# Nanobody variants against a YolD-like family protein

The target was a YolD-like family protein from an Acholeplasmataceae bacterium.

Target sequence: MPSKERRGKWQAFDALEGFKHSLKEAESERERIPRPTLLPDKIEEMNRIMQNALAEEKTLKITYYRDGYLNKAEGKIEKFDPAVNKIKIRGVGIKLRDIIDIEE

Starting nanobody, numbered sequentially along the chain: QVQLQESGGGLVQAGGSLRLSCTASGRNLLLNYMGWFRQAPGKEREFVATVSWVSGSTDYADSVKGRFTISRDNAKNTVYLQMNSLKPEDTAVYYCAAGVGDISSRAEDYNYWGQGTQVTVSS

In silico complex, binder last:
Amino acid sequence: MPSKERRGKWQAFDALEGFKHSLKEAESERERIPRPTLLPDKIEEMNRIMQNALAEEKTLKITYYRDGYLNKAEGKIEKFDPAVNKIKIRGVGIKLRDIIDIEE
Amino acid sequence: QVQLQESGGGLVQAGGSLRLSCTASGRNLLLNYMGWFRQAPGKEREFVATVSWVSGSTDYADSVKGRFTISRDNAKNTVYLQMNSLKPEDTAVYYCAAGVGDISSRAEDYNYWGQGTQVTVSS
Repeated sequence: MPSKERRGKWQAFDALEGFKHSLKEAESERERIPRPTLLPDKIEEMNRIMQNALAEEKTLKITYYRDGYLNKAEGKIEKFDPAVNKIKIRGVGIKLRDIIDIEE
Repeated sequence: QVQLQESGGGLVQAGGSLRLSCTASGRNLLLNYMGWFRQAPGKEREFVATVSWVSGSTDYADSVKGRFTISRDNAKNTVYLQMNSLKPEDTAVYYCAAGVGDISSRAEDYNYWGQGTQVTVSS
């Protein structure tokens, strides 16, 4: 899963395909996954998207890792707190270090 | 593109001190922490120390606690490793690394790596 596509082969296949099937069956018995490893090109792309969104009030779709699970948030960045490197989207606080994917 | 450049390595006598530097060019908002690892000939790479850019929190390998201090200078995009009371067993190539997740002592959690600087401690 470099970048192009096969998103999450390791996160995803690996974690992603088996993870998705487990979720269907055990919505209340989710399996934890390890924190996904990001390639440098992905990190650079996310940085560009994030900086642009801070300047231009764009809507983002963010996938973030927390306590063994992937979570999603979508919306405009309502607040950026540089003291703790955290953003808020629709009331949800997200640490930048936990972000694993950003789409416009 | 983030690039890491180490400096400050060299030859020093046991009991001496060295200060390593690692400058990150192209640092971005997503980088959260940096660390030092080292690798001696014939051994696996091992964790030395780490520091968070944001909070300043640090962690150290047991083998260096009390002797090494990691610090940061955010204005210069640089982290330092002050190494005191050096021992021959500290001889290794020291690598700077940077990561975007949580602070970690595991090499696989770091996303960027420098090319390394040699530290040699003679008796």

All structures and binding outcomes described here are computational predictions, and none has been measured.

## CDR1 and CDR2 near the target's Asn85

The first variant had isoleucine in place of Leu29 in the binder's CDR1. The leucine lay against the target's Gln51, and its backbone formed hydrogen bonds with Asn47 and Asn85. The mutation was predicted to boost binding, and the variant became the working design. Ile29 kept the bond to Asn85 and now touched the target's Leu96, a nonpolar partner that probably suited its hydrocarbon side chain better than glutamine did.

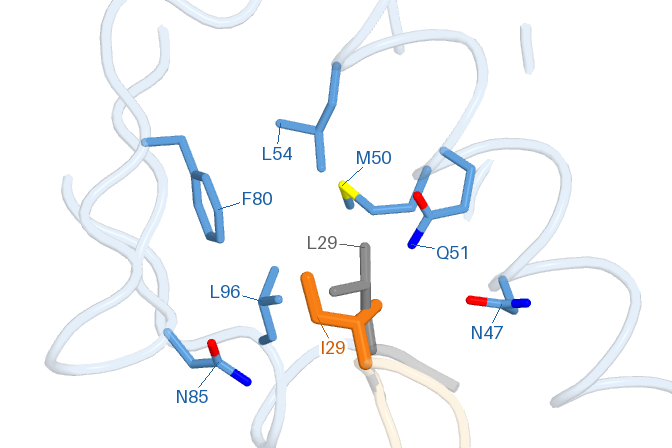
Isoleucine (orange) in place of Leu29 (gray), with target residues including Asn47, Gln51, Asn85 and Leu96 in blue. The close-ups each come from a single predicted structure, whose polar contacts are dashed; the text goes by what most predictions agree on, which may be fewer bonds.

In CDR2, alanine was tried in place of Val54, which rested on the target's Val84 and Asn85. Binding was predicted to diminish, and valine was kept. Alanine reached only Val84, and among other shifts the binder's Ile29 lost its bond to Asn85. A single methyl group was probably too small to cover this patch.

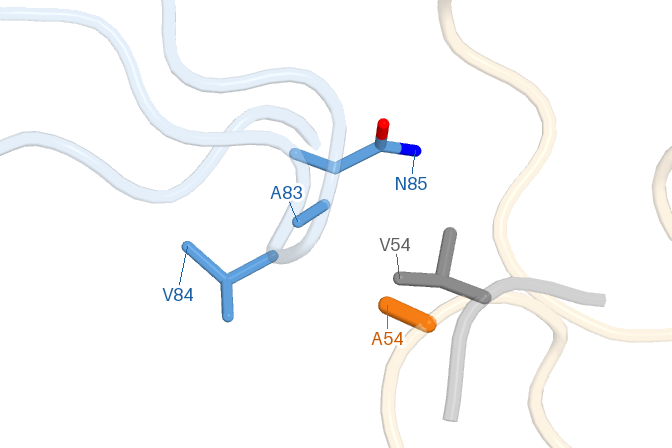
Alanine in place of Val54, beside the target's Ala83, Val84 and Asn85.

## Contacts around the target's Ile43 and Asn47

Valine was introduced in place of Asn111, a CDR3 residue that touched the target's Ile43 and hydrogen-bonded to the backbone of Leu38. Predicted binding was essentially unchanged, so the working design retained asparagine. Valine packed against Pro40 and Ile43, and this added nonpolar contact may have offset the lost hydrogen bond.

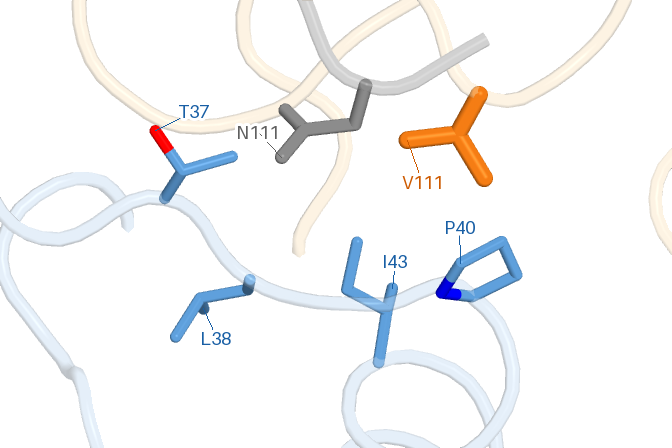
Valine in place of Asn111, with the target's Leu38, Pro40 and Ile43.

The next variant had valine in place of Ile29, which contacted the target's Leu96 and bonded through its backbone to Asn85. This was predicted to diminish binding, and isoleucine stayed. Val29 made backbone bonds to both Asn47 and Asn85 but no longer reached Leu96, suggesting that isoleucine's extra carbon was what bridged the gap.

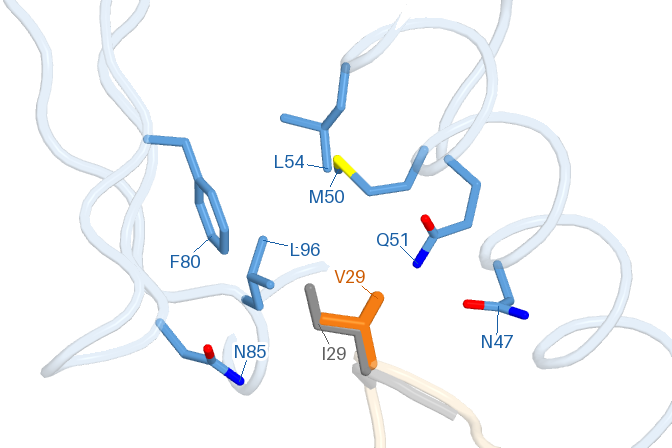
Valine in place of Ile29, among the target's Asn47, Met50, Asn85 and Leu96.

The ring of Tyr112 in CDR3 lay over the target's Pro40 and Ile43. With valine in place of this tyrosine, binding was predicted to diminish, and the mutation was dropped. Valine only grazed Pro40 and left Ile43 altogether, apparently lacking the breadth to span these two nonpolar helix residues.

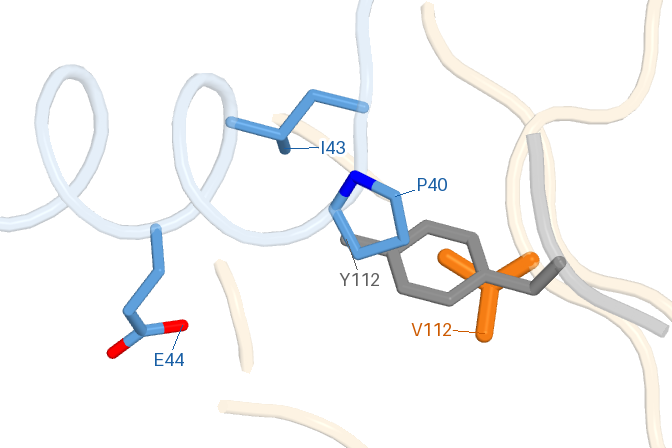
Valine in place of Tyr112, next to the target's Pro40, Ile43 and Glu44.

Another variant carried glycine in place of Asn111, removing the side chain that met the target's Ile43 and the Leu38 backbone. It was predicted to diminish binding sharply and was set aside. No reliable model of the complex emerged. Since valine had been tolerated, the missing hydrogen bond was an unlikely sole cause; glycine may also have left a gap or loosened the loop.

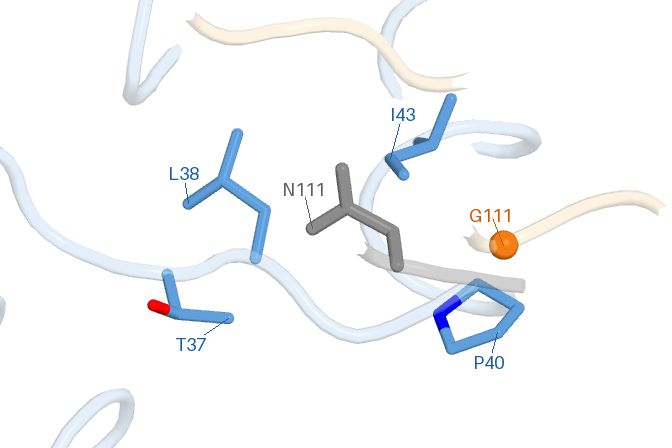
Glycine in place of Asn111, with the target's Leu38, Pro40 and Ile43.

Serine was then tested in place of Asp102, a CDR3 residue that leaned on the target's Arg97 and formed a salt bridge with it. Here the prediction was for greatly diminished binding, so aspartate remained. The variant could not be placed on the target with confidence. Serine may have been too short to serve as a polar partner for the nearby arginines.

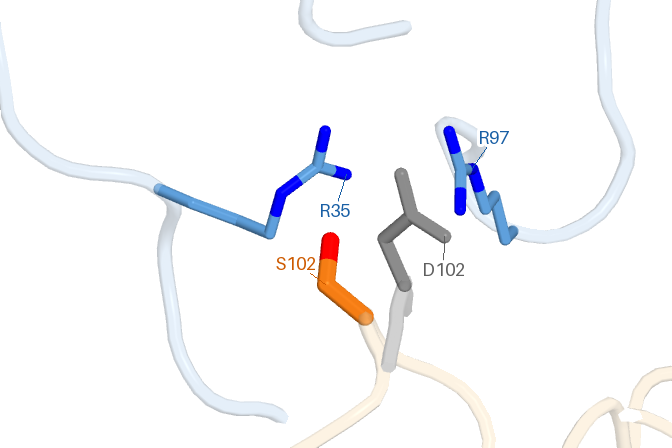
Serine in place of Asp102, near the target's Arg35 and Arg97.

## The CDR1 loop and the CDR3 residues sharing its target helix

Leu30 of CDR1 packed along a target helix at Ile43, Met46 and Asn47. Phenylalanine in place of this leucine was predicted to boost binding, and it joined Ile29 in the working design. The ring gave up Ile43 but kept Met46 and Asn47, and it added Met50, Leu96, Ile99 and Ile102 of the target. It appeared to fill a hydrophobic pocket that leucine had only bordered.

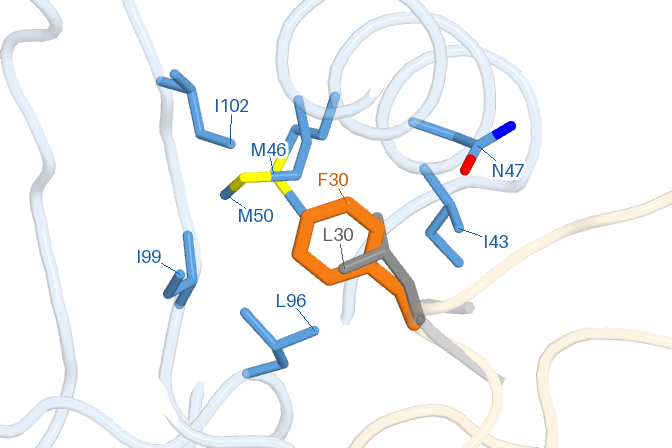
Phenylalanine in place of Leu30, with the target's Met46, Met50, Leu96, Ile99 and Ile102.

Nearby in CDR1, valine was put in place of Asn28, which rested against the target's Asn47. A steep fall in binding was predicted, and asparagine was retained. No trustworthy binding arrangement was found. The one lost contact did not readily explain so large an effect, although a branched, nonpolar residue might have suited neither the loop's shape nor its polar surroundings.

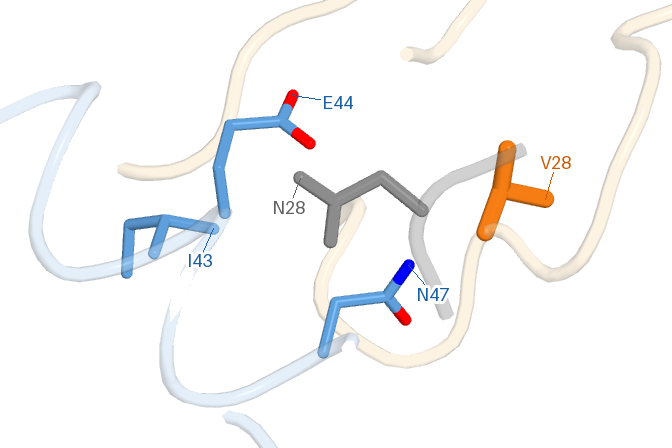
Valine in place of Asn28, beside the target's Ile43, Glu44 and Asn47.

A further variant had lysine in place of Tyr112, which in this working design covered the target's Pro40 and Ile43 and hydrogen-bonded to Glu44. The mutation was predicted to diminish binding and was not kept. Despite the neighboring glutamate, lysine made no lasting contact with the target, and the binder's Asp102 lost its salt bridge to the target's Arg35. A flexible, charged chain seemed a poor substitute for a flat ring.

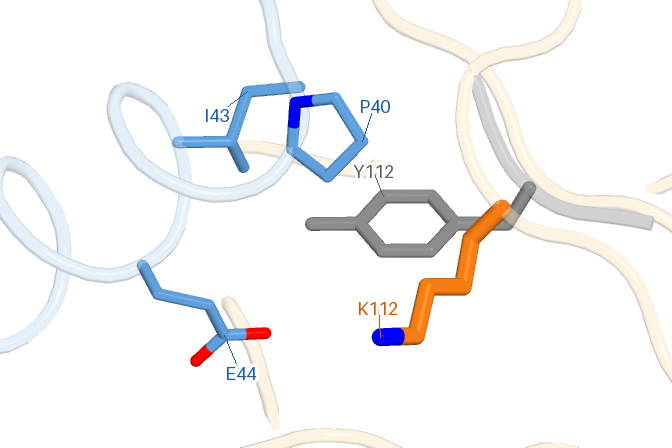
Lysine in place of Tyr112, with the target's Pro40, Ile43 and Glu44.

Tyrosine was tried in place of Val100, a CDR3 residue that touched only the target's Ile43. Binding was again predicted to diminish, leaving valine in the working design. Yet the tyrosine packed against Leu38, Ile43 and Arg97 and hydrogen-bonded to the backbone of Arg97 and Ile99. Meanwhile the binder's Tyr112 lost the target's Ile43, and its Gln1 lost Glu44, so the bulky ring may have made its contacts at the expense of others.

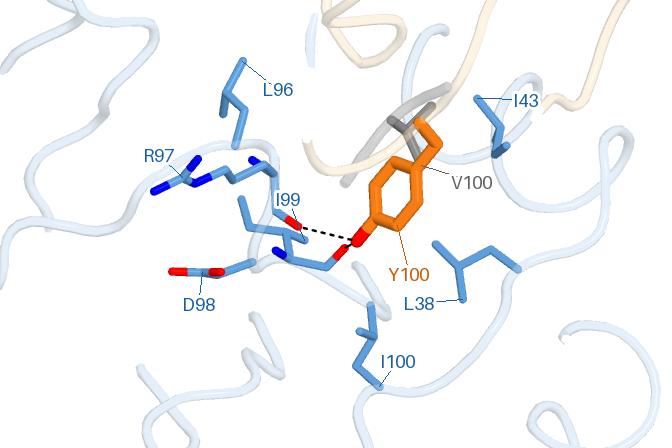
Tyrosine in place of Val100, among the target's Leu38, Ile43, Arg97 and Ile99.

Ile29 now packed against the target's Met50 and Leu96 while bonding through its backbone to Asn85. Serine in place of this isoleucine was predicted to diminish binding severely, and the working design stood. Serine held no consistent contact, and the nanobody shifted on the target, separating its Val54 from Asn85 and its Tyr112 from Glu44. The hydrophobic side chain had probably helped to anchor the whole binder.

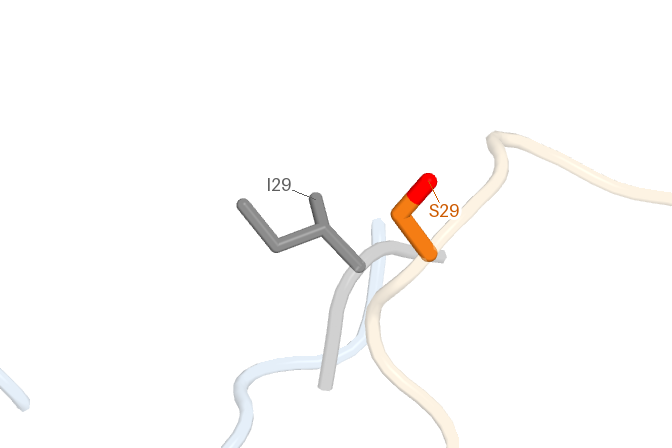
Serine in place of Ile29, with the earlier binder superposed on the variant's pose.

The following variant had proline in place of Phe30, whose ring occupied the target's pocket lined by Met46, Asn47, Met50, Leu96, Ile99 and Ile102. Binding was predicted to be greatly diminished, and phenylalanine was kept. The modelling produced no dependable complex. Proline was probably too compact to fill the pocket, and its constrained backbone may have distorted CDR1.

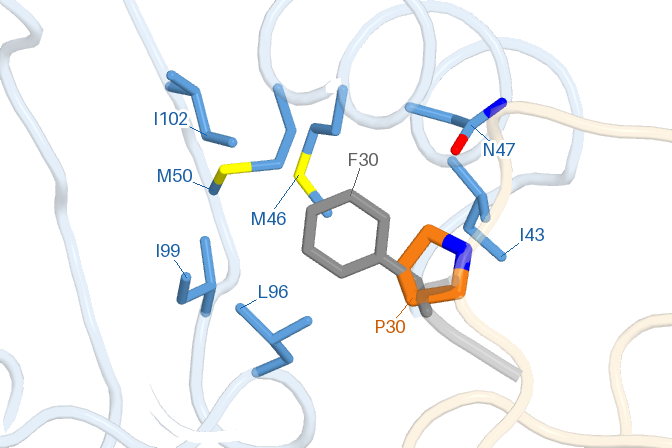
Proline in place of Phe30, superposed on the earlier design's pose, with the target's Met46, Met50, Leu96 and Ile99.

## The patches at the target's Pro40, Asn85 and Arg97

Phenylalanine in place of Tyr112 removed just the hydroxyl from a residue that packed on the target's Pro40 and Ile43 and hydrogen-bonded to Glu44. This mutation was predicted to boost binding and entered the working design. The ring kept both packing contacts without the Glu44 bond, and the binder's Asn28 gained a hydrogen bond to the target's Ile43 backbone. Together with the valine and lysine variants, this suggested that the ring was what mattered, though the contacts did not fully explain the gain.

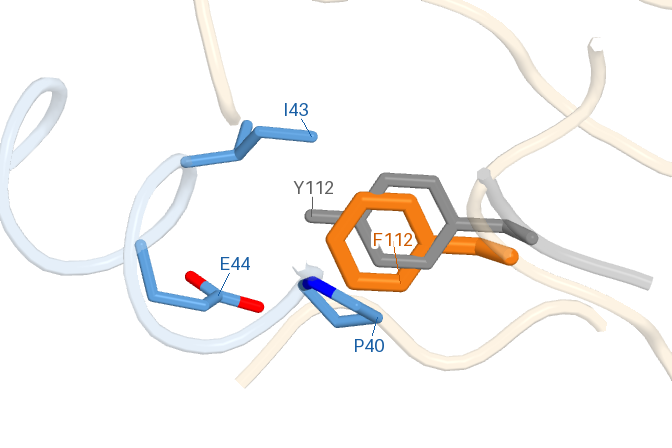
Phenylalanine in place of Tyr112, beside the target's Pro40, Ile43 and Glu44.

In CDR2, tyrosine was placed at the position of Val54, which still lay against the target's Val84 and Asn85. The variant was predicted to boost binding and became the working design. Tyr54 gave up Val84 but both packed against Asn85 and hydrogen-bonded to it. A large side chain with a polar group plausibly matched this asparagine better than either valine or alanine.

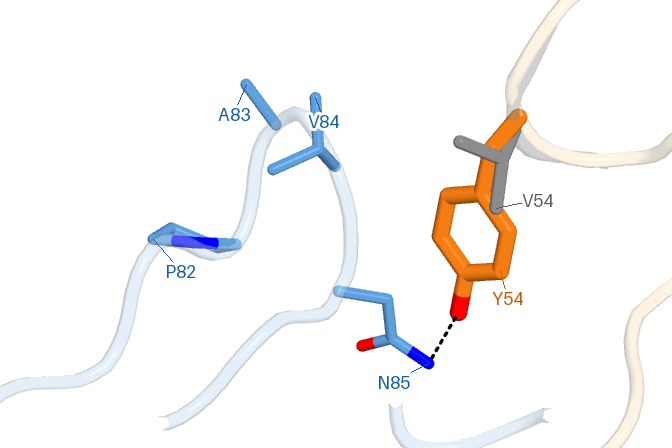
Tyrosine in place of Val54, with the target's Pro82, Ala83, Val84 and Asn85.

Asparagine was tested in place of Asp102, which now formed salt bridges with the target's Arg35 and Arg97 but also sat near the like-charged Asp98. Predicted binding stayed about level, and aspartate was retained. Asn102 hydrogen-bonded to Arg35, and relief of the repulsion may have balanced the lost salt bridges. Set beside the serine variant, this implied that size and hydrogen bonding counted for more than charge.

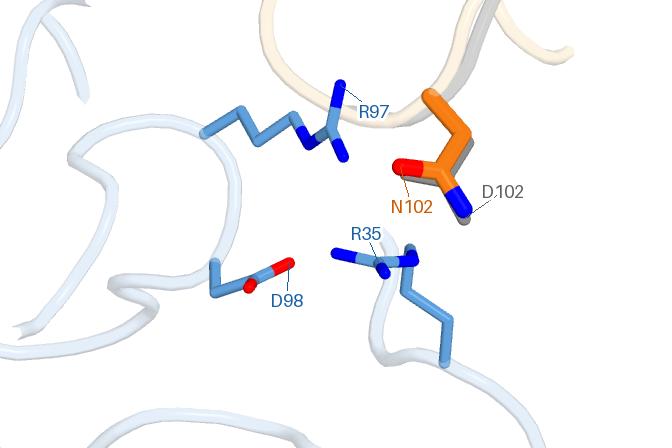
Asparagine in place of Asp102, near the target's Arg35, Arg97 and Asp98.

## CDR1 and the target's nonpolar residues around Met50

In this working design, Ile29 contacted the target's Met50, Phe80 and Leu96, with backbone bonds to Asn47 and Asn85. Asparagine in place of the isoleucine was predicted to diminish binding drastically and was not adopted. The variant had no convincing placement on the target. Asparagine is not much smaller than isoleucine, so the likely problem was a polar amide facing nonpolar residues.

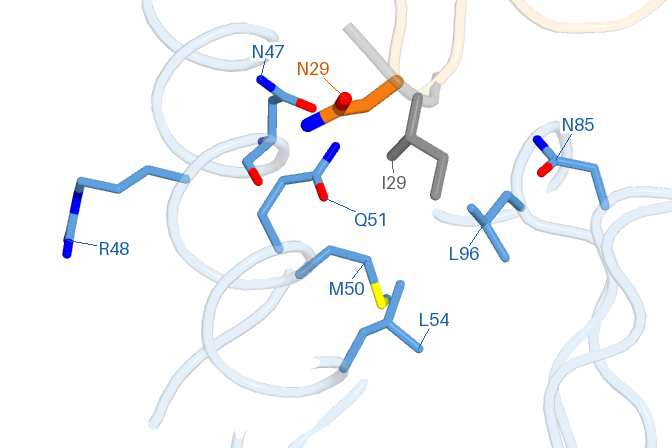
Asparagine in place of Ile29, superposed on the earlier design's pose, with the target's Asn47, Met50, Asn85 and Leu96.

Isoleucine was also tried in place of Phe30, which still reached from the target's Met46 and Asn47 to Met50, Leu96, Ile99 and Ile102. The mutation was predicted to diminish binding, so phenylalanine remained. Ile30 touched only Ile43, Met46 and Asn47, just as the original leucine had. Hydrophobic character was evidently insufficient without the reach of the ring.

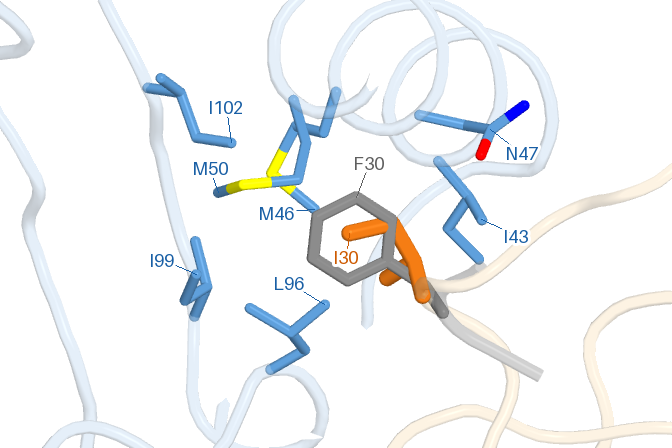
Isoleucine in place of Phe30, among the target's Ile43, Met46, Asn47, Met50 and Leu96.

## The interface as a whole

The best design carried four mutations: isoleucine in place of Leu29, phenylalanine in place of Leu30, tyrosine in place of Val54 and phenylalanine in place of Tyr112. It was predicted to bind far better than the starting nanobody, and its interface was modelled with confidence.

Final sequence: QVQLQESGGGLVQAGGSLRLSCTASGRNIFLNYMGWFRQAPGKEREFVATVSWYSGSTDYADSVKGRFTISRDNAKNTVYLQMNSLKPEDTAVYYCAAGVGDISSRAEDYNFWGQGTQVTVSS

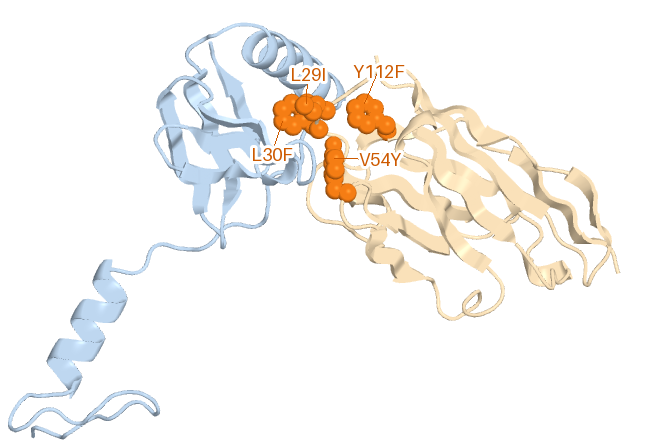
The final complex, with the target in pale blue, the binder in pale orange and the side chains that differ from the start as orange spheres.

The predictions favored a binder that set two hydrophobic CDR1 side chains into the target's surface around Met50 and Leu96. Position 29 was best served by isoleucine, with backbone bonds to the target's Asn47 and Asn85, and position 30 by a phenylalanine reaching the target's Ile99 and Ile102. Beyond CDR1, they favored phenylalanine at 112 over the target's Pro40 and Ile43, and tyrosine at 54 against its Asn85. The supporting binder positions suited asparagine at 28, a compact valine at 100, aspartate or asparagine at 102, and asparagine or valine at 111.

The predictions argued against polar or shorter residues at 29, replacement of the rings at 30 and 112 with nonaromatic side chains, and very small residues at 54, 102 and 111. Valine at 28 and tyrosine at 100 were also disfavored, the latter despite its many new contacts.